Q: The target is a bacterial GIY-YIG nuclease family protein: MNNQRKRELKEAYRTSRPPMGVLSFRCVPTGESFLLASRNIPGDTNGVTFKLNSDYHPNRHLLELWRRYGEENFQVEVLEELDYRDESDDPADYKEELEQLRDLCLERDESASLLWK

The starting minibinder is: EDRPERLYRLLYRIYNRARRRGNRSLLRILYRFLRENPELQAYMRSHPRDSRFYRALQEFEEEFRQ

Computed backbone of the complex, before any changes:
């Protein structure tokens, strides 16, 4: 990663317009995927990973797979990314749209379920 | 329960909200999903009562294909 790329990533992080969309944690050995609507893709990726590595997550099946197969056997994917509209840069304004998009992604994959209950 | 009907109703709800809120990114995603779902396309062809939804998505496709 070059210096210009690093600067671009830092700028995106600082602007309060984090990438948002539908995030998937996929257990590669079983094919099972766990989806969440994310208002902050980098933040949610780190937050979910931290909870699982701390042996705590309300989704007990996901936690069981994480313990069995380990972090290295999960693939974190952005299934769809949703762009901000010109008149709104607040991720909270997109809660319903993100949840609807998550539900659409669930319909595409029989092995997918909700990451959060 | 009829999966194509359930899916059609979900897409229509998403379309209506995305259209009202001017969310062009979401409309583009819906179009892609429709294109990739032949079961849903077949369902819509056999239920041709109102094609305004279909026409609206085609118009968005032409705008964003470029």
């Amino acid at each position: 990663m070059n210096n210009q790329r690093k600067r671009e990533l830092k700028e995106a992080y600082r602007t309060s317009r984090p990438p948002m969309g539908v995030l998937s944690f996929r257990c590669v050995p079983t094919g099972e995927s766990f989806l969440l609507a994310s208002r902050n893709i980098p933040g949610d990726t780190n937050g979910v990973t931290f909870k699982l590595n701390s042996d705590y997550h309300p989704n007990r099946h996901l936690l069981e797979l994480w313990r069995r197969y380990g972090e290295e056997n999960f693939q974190v994917e952005v299934l769809e990314e949703l762009d901000y509209r010109d008149e709104s840069d607040d991720p909270a304004d997109y809660k319903e749209e993100l949840e609807q998009l998550r539900d659409l992604c669930l319909e595409r994959d029989e092995s997918a379920s909700l990451l959060w209950k | 329960e009829d999966r194509p009907e359930r899916l059609y109703r979900l897409l229509y709800r998403i379309y209506n909200r995305a259209r009202r809120r001017g969310n062009r990114s979401l409309l583009r995603i819906l179009y892609r999903f429709l294109r990739e779902n032949p079961e849903l396309q077949a369902y819509m062809r056999s239920h041709p009562r109102d094609s305004r939804f279909y026409r609206a998505l085609q118009e968005f496709e032409e705008e964003f294909r470029q």

All structures and binding effects here are computed, not measured.

Should the binder replacements Glu5Arg, Arg13Phe and Ile14Phe go into affinity maturation?

A: No; predicted binding falls sharply, with no reliable pose. In the starting design, our incumbent, Ile14 rests against target Gln100, Arg13 grazes it, and Glu5 has no steady partner. Two new rings may crowd this face of helix 1.

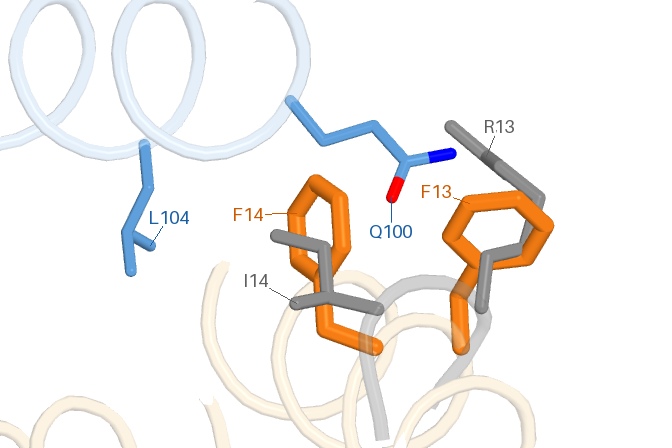
Ile14Phe and Arg13Phe near target Gln100 and Leu104, with old side chains gray, new ones orange and target residues blue. The close-ups each come from a single predicted structure, whose polar contacts are dashed; the description keeps to bonds found in a majority of the models.

Q: What impact do Leu7Val, Ser25His and Ile29Tyr have?

A: Predicted binding strength decreases greatly, and the binder cannot be placed confidently. In the incumbent, Leu7 meets target Glu107, Ser25 hydrogen-bonds to target Asp83's backbone, and Ile29 lies against target Glu80 and Leu101. The bulkier rings may not fit beneath helix 2.

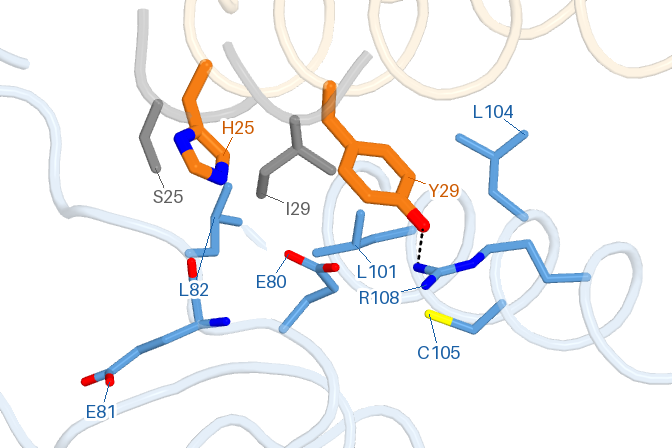
Ile29Tyr and Ser25His near target Glu80, Leu82 and Leu101.

Q: Are Arg6Ser, Arg21Val and Phe33Met expected to increase affinity?

A: No; a decrease is expected. Ser6 reduces a salt bridge with target Glu107 to a hydrogen bond. Val21 loses the bridge to target Glu97 and hydrogen bonds to Arg85 and Asp93, while Met33 trades target Arg108 for Glu80. Poorer charge pairing with this acidic surface plausibly contributes.

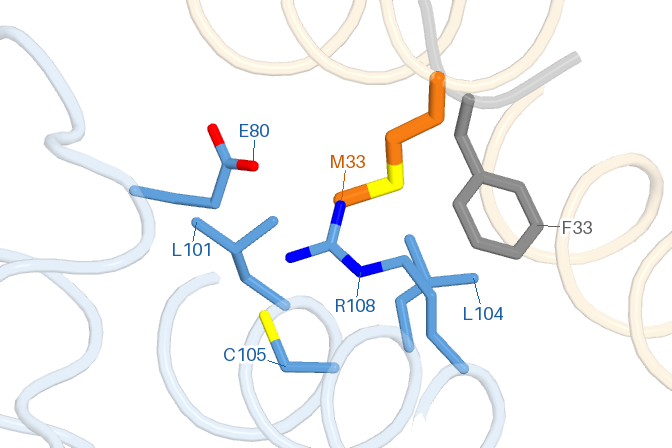
Phe33Met near target Glu80, Leu104 and Arg108.

Q: Do Arg6Ala, Ile29Leu and Leu30Met favour or disfavour binding?

A: They strongly disfavour it in the prediction, leaving no dependable pose. Alanine cannot keep Arg6's bridge to target Glu107, and the other replacements reshape helix 2 beside target Leu101 and Leu104. Their effects cannot be separated.

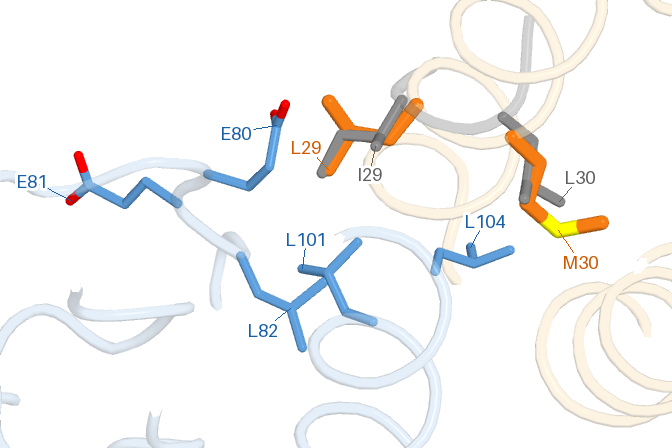
Ile29Leu and Leu30Met near target Glu80, Leu101 and Leu104.

Q: What do Leu11His, Ile14Glu and Arg21Gly do to affinity?

A: They lower predicted affinity greatly. His11 still touches target Leu104 and Glu14 hydrogen-bonds to target Gln100, but Gly21 loses all of arginine's contacts. Burying polar groups against Leu104 may add to the cost.

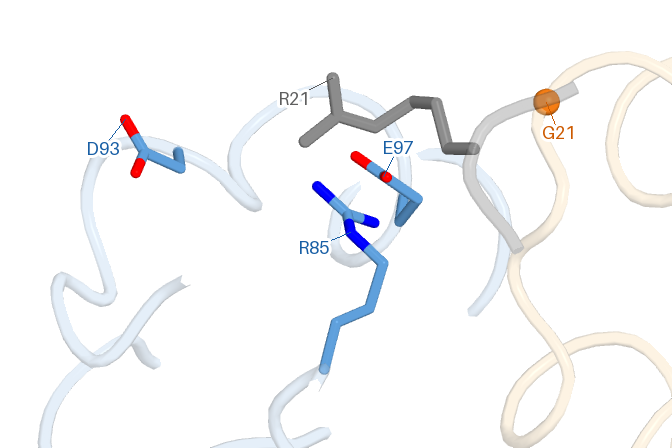
Arg21Gly near target Arg85, Asp93 and Glu97.

Q: How would Leu7Asp, Leu11Gln and Ser25Ile change engagement?

A: They weaken modelled engagement severely. Asp7 puts a negative charge beside target Glu107, probably repelling it, and binder Arg6 loses its bridge there. Gln11 offers target Leu104 a polar neighbour, and Ile25 drops the hydrogen bond to target Asp83.

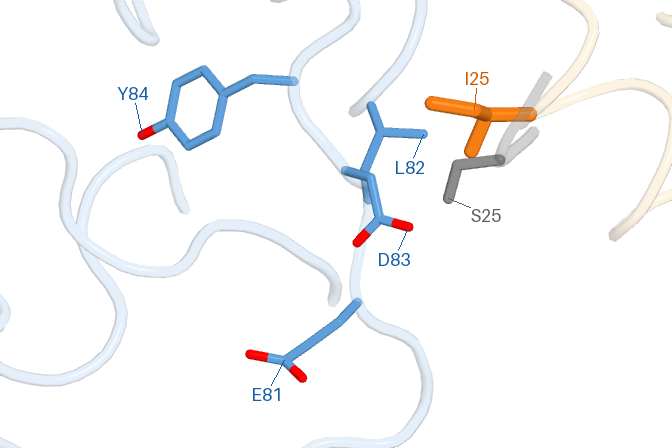
Ser25Ile near target Leu82 and Asp83.

Q: Should Leu11Phe, Ile14Leu and Phe33Leu go forward?

A: They are optional; predicted binding is about the same, so the incumbent stays. Phe11 keeps contact with target Leu104, Leu14 adds target Leu101, and Leu33 loses target Arg108. All remain hydrophobic, and gains may offset losses.

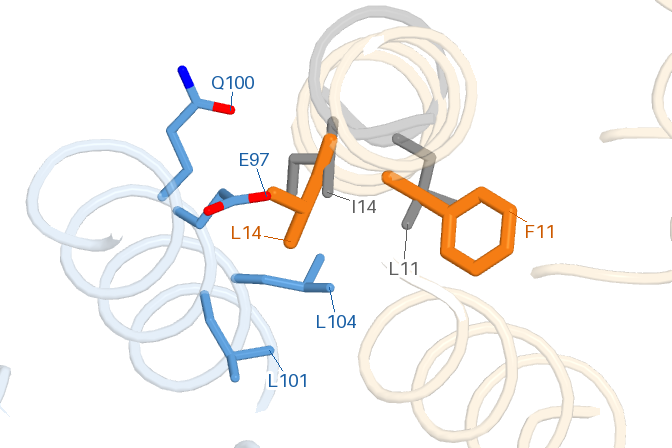
Ile14Leu and Leu11Phe near target Gln100, Leu101 and Leu104.

Q: How do Arg3Leu, Leu10Pro and Arg32Ala affect binding strength?

A: Computed strength decreases steeply, and no convincing pose emerges. The incumbent's Arg3 hydrogen-bonds to target Glu107's backbone, Leu10 covers target Asp103 and Leu104, and Arg32 pairs with target Glu80. Both arginines go, and proline probably distorts helix 1.

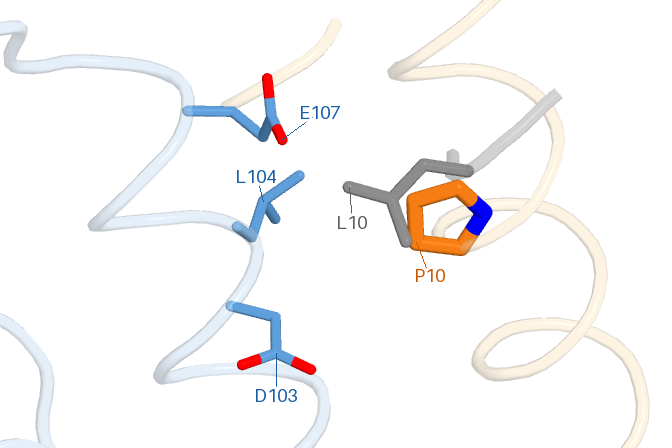
Leu10Pro near target Asp103, Leu104 and Glu107.

Q: Is higher affinity expected from Arg6Asn, Gly22Glu and Phe33Asp?

A: No; lower affinity is expected. Asn6 loses the bridge to target Glu107, and Glu22, like glycine, only brushes target Arg85. Asp33 gains a bridge to target Arg108 but abandons Leu104, so the new pair apparently cannot cover the losses.

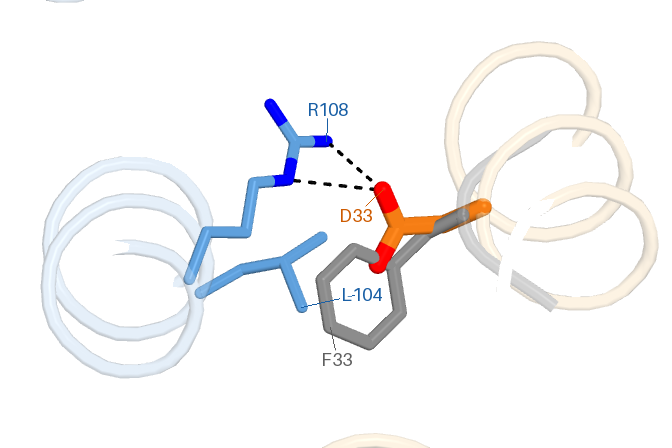
Phe33Asp near target Leu104 and Arg108.

Q: Is binding favoured by Leu10Pro, Arg21Gln and Ile29Met?

A: It is predicted to be heavily disfavoured, with placement uncertain. Proline again threatens helix 1, glutamine cannot form Arg21's salt bridge with target Glu97, and methionine may fit target Leu101 less snugly.

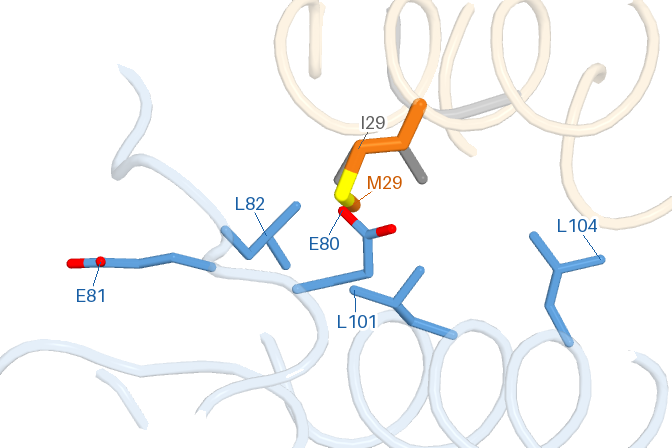
Ile29Met, laid onto the incumbent's pose, near target Glu80 and Leu101.

Q: What happens to affinity with Ser25Asn, Leu26Val and Phe33Leu?

A: Predicted affinity drops. Asn25 preserves the hydrogen bond to target Asp83, and Leu33 still meets target Leu104 and Arg108. The shorter Val26 loses target Glu97, a possible cause that this design does not isolate.

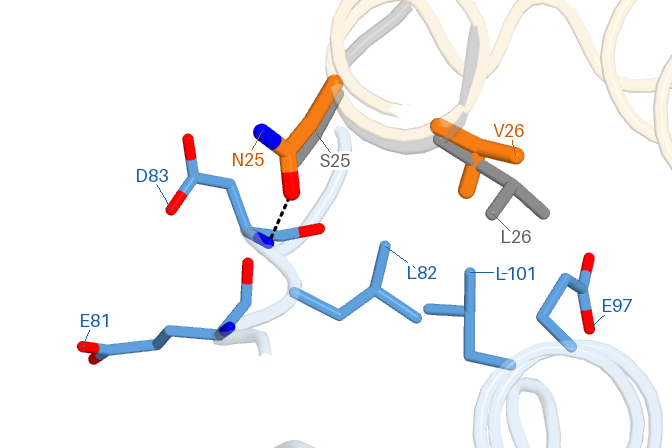
Ser25Asn and Leu26Val near target Leu82, Asp83 and Glu97.

Q: How would Leu7Arg, Asn23Tyr and Ser25Lys alter engagement?

A: They leave predicted engagement essentially unchanged, and the incumbent stays. Arg7 adds a salt bridge to target Glu107. In the loop, Tyr23 settles against target Leu82, Arg85, Tyr94 and Glu97, which asparagine only skims, and hydrogen-bonds to Asp83, while Lys25 loses its bond there. More contacts need not mean a better design.

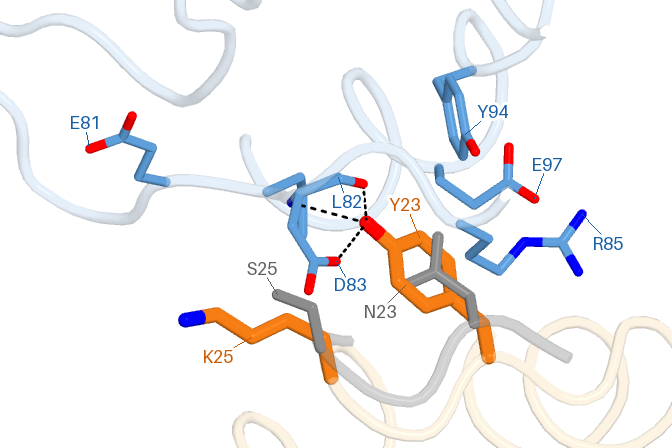
Asn23Tyr and Ser25Lys near target Leu82, Asp83, Arg85 and Tyr94.

Q: Do Arg6Asn, Arg13Asn and Arg17Tyr belong in affinity maturation?

A: No; they are predicted to undermine binding badly, with no trustworthy pose. The incumbent's Arg17 bridges to target Glu96 and Glu97, and Arg6 to target Glu107. Removing three positive charges likely spoils helix 1's match to this acidic stretch.

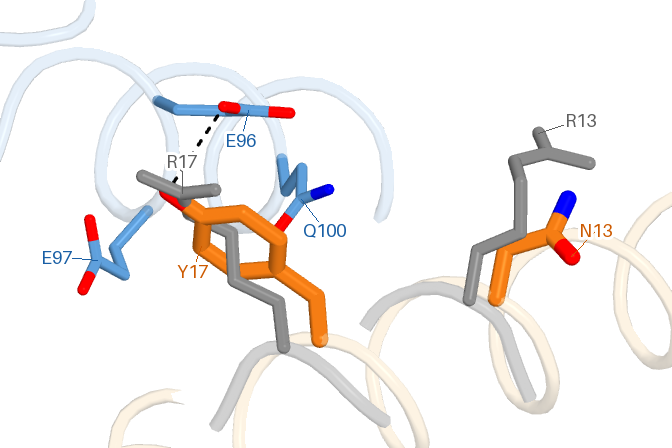
Arg17Tyr and Arg13Asn near target Glu96, Glu97 and Gln100.

Q: What is the impact of Leu7Pro, Phe33Lys and Glu36Asn?

A: Predicted binding strength decreases greatly, and the binder sits differently. Pro7 loses leucine's contact with target Glu107, which now pairs with Lys33; position 36 remains without a steady partner. Proline within helix 1 and a charge against target Leu104 could both drive the shift.

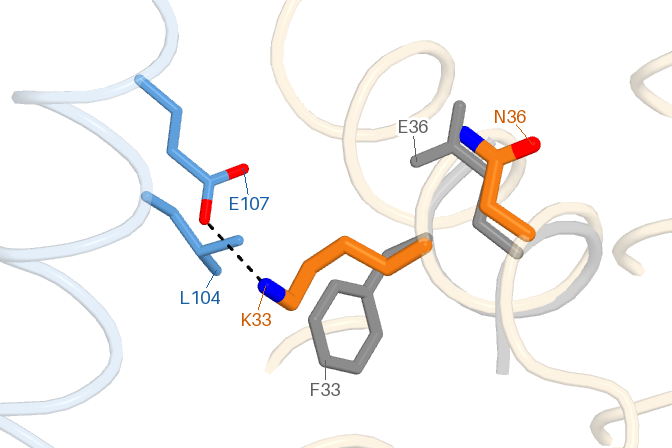
Phe33Lys and Glu36Asn near target Leu104 and Glu107, with the old binder laid onto the new pose.

Q: Should we expect Leu11Val, Leu26Lys and Glu36Gln to increase affinity?

A: No; a large decrease is expected, and the pose is unresolved. Valine may fall short of Leu11's partner, target Leu104. Lys26 could in principle pair with Leu26's neighbour, target Glu97, but may instead bury its charge. Glu36 has no stable contact to lose.

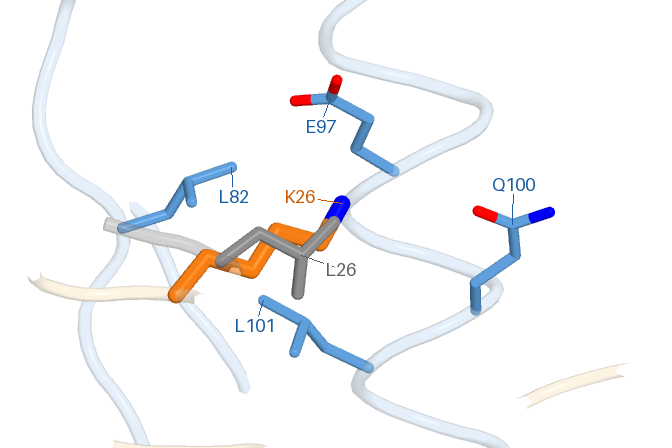
Leu26Lys near target Leu82, Glu97 and Leu101.

Q: Do Leu11Phe, Ile14Leu and Asn37Glu favour or disfavour binding?

A: They favour predicted binding, and this design becomes the incumbent. Glu37 forms a salt bridge with target Arg108 from a previously unengaged loop position. Leu14 reaches target Leu101 as well as Gln100, though Phe11 hardly meets target Leu104. The same two helix 1 replacements are neutral alongside Phe33Leu, suggesting that gaining Glu37, keeping Phe33, or both make the difference.

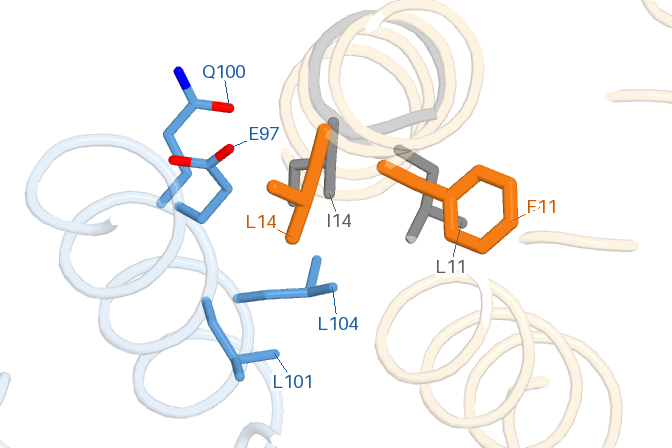
Ile14Leu and Leu11Phe near target Gln100, Leu101 and Leu104.

Q: What do Tyr15Phe, Leu26Pro and Met44Ile do to this incumbent's affinity?

A: They raise predicted affinity and are carried forward. Pro26 keeps target Leu82 but gives up Glu97 and Leu101, while binder Ser25 gains packing against Leu82, and Glu37 against target Arg108. Positions 15 and 44 have no steady target contact before or after. The contacts do not clearly explain the gain; proline near the start of helix 2 may help set its shape.

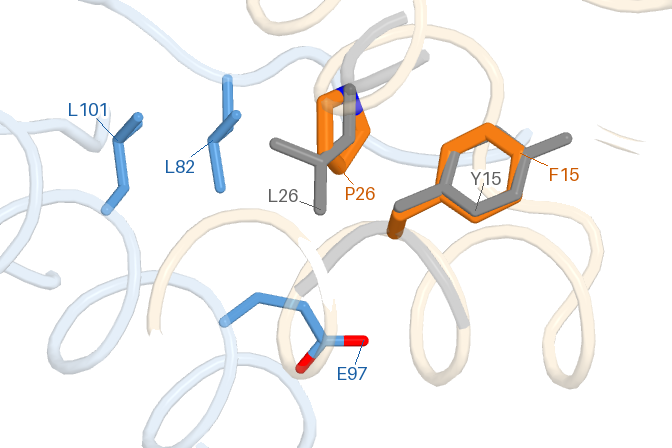
Leu26Pro and Tyr15Phe, with target Leu82, Glu97 and Leu101.

Q: How would Arg13Tyr, Pro26Val and Phe33Gln change engagement?

A: They weaken predicted engagement drastically, leaving no credible pose. In the incumbent, Arg13 lies against target Gln100, Pro26 against target Leu82, and Phe33 across target Glu80, Leu101, Leu104 and Arg108. Glutamine probably replaces that broad ring poorly, though the other replacements may share responsibility.

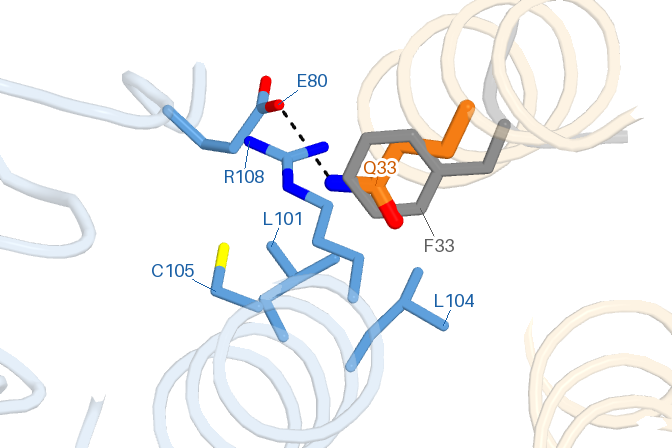
Phe33Gln near target Glu80, Leu101, Leu104 and Arg108.

Q: Which design is best overall?

A: The one carrying Leu11Phe, Ile14Leu, Tyr15Phe, Leu26Pro, Asn37Glu and Met44Ile, with a confidently modelled interface and far better predicted binding than the start: EDRPERLYRLFYRLFNRARRRGNRSPLRILYRFLREEPELQAYIRSHPRDSRFYRALQEFEEEFRQ

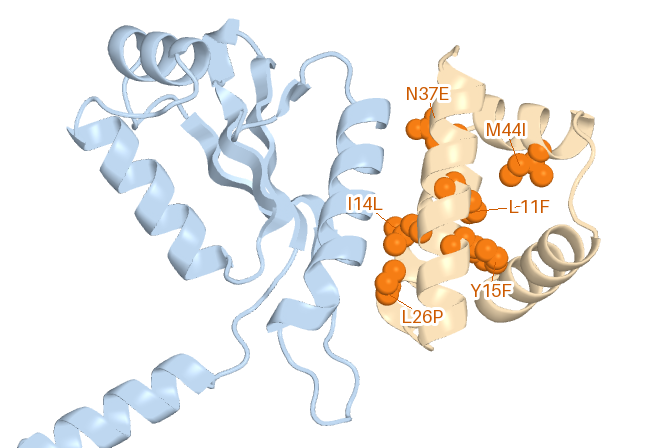
The final complex, with the target pale blue, the binder pale orange and side chains that differ from the start as orange spheres.

Q: What does this target want from a binder?

A: The predictions favour a hydrophobic centre bordered by complementary charges. Binder Leu10, Leu14, Ile29 and Phe33 cover target Leu101 and Leu104. Around them, binder arginines meet target acids: Arg6 pairs with Glu107, Arg17 and Arg21 with Glu97, and Arg32 with Glu80. Binder Glu36 and Glu37 answer target Arg108. Position 25 suits a hydrogen-bond donor for target Asp83's backbone, and position 26 accommodates proline or leucine.

Because replacements come in groups, individual preferences remain inferences. Still, the predictions argue against removing those bridging arginines, putting proline inside helix 1, placing an acid beside target Glu107, using valine at 26, or making positions 11, 14 and 33 polar.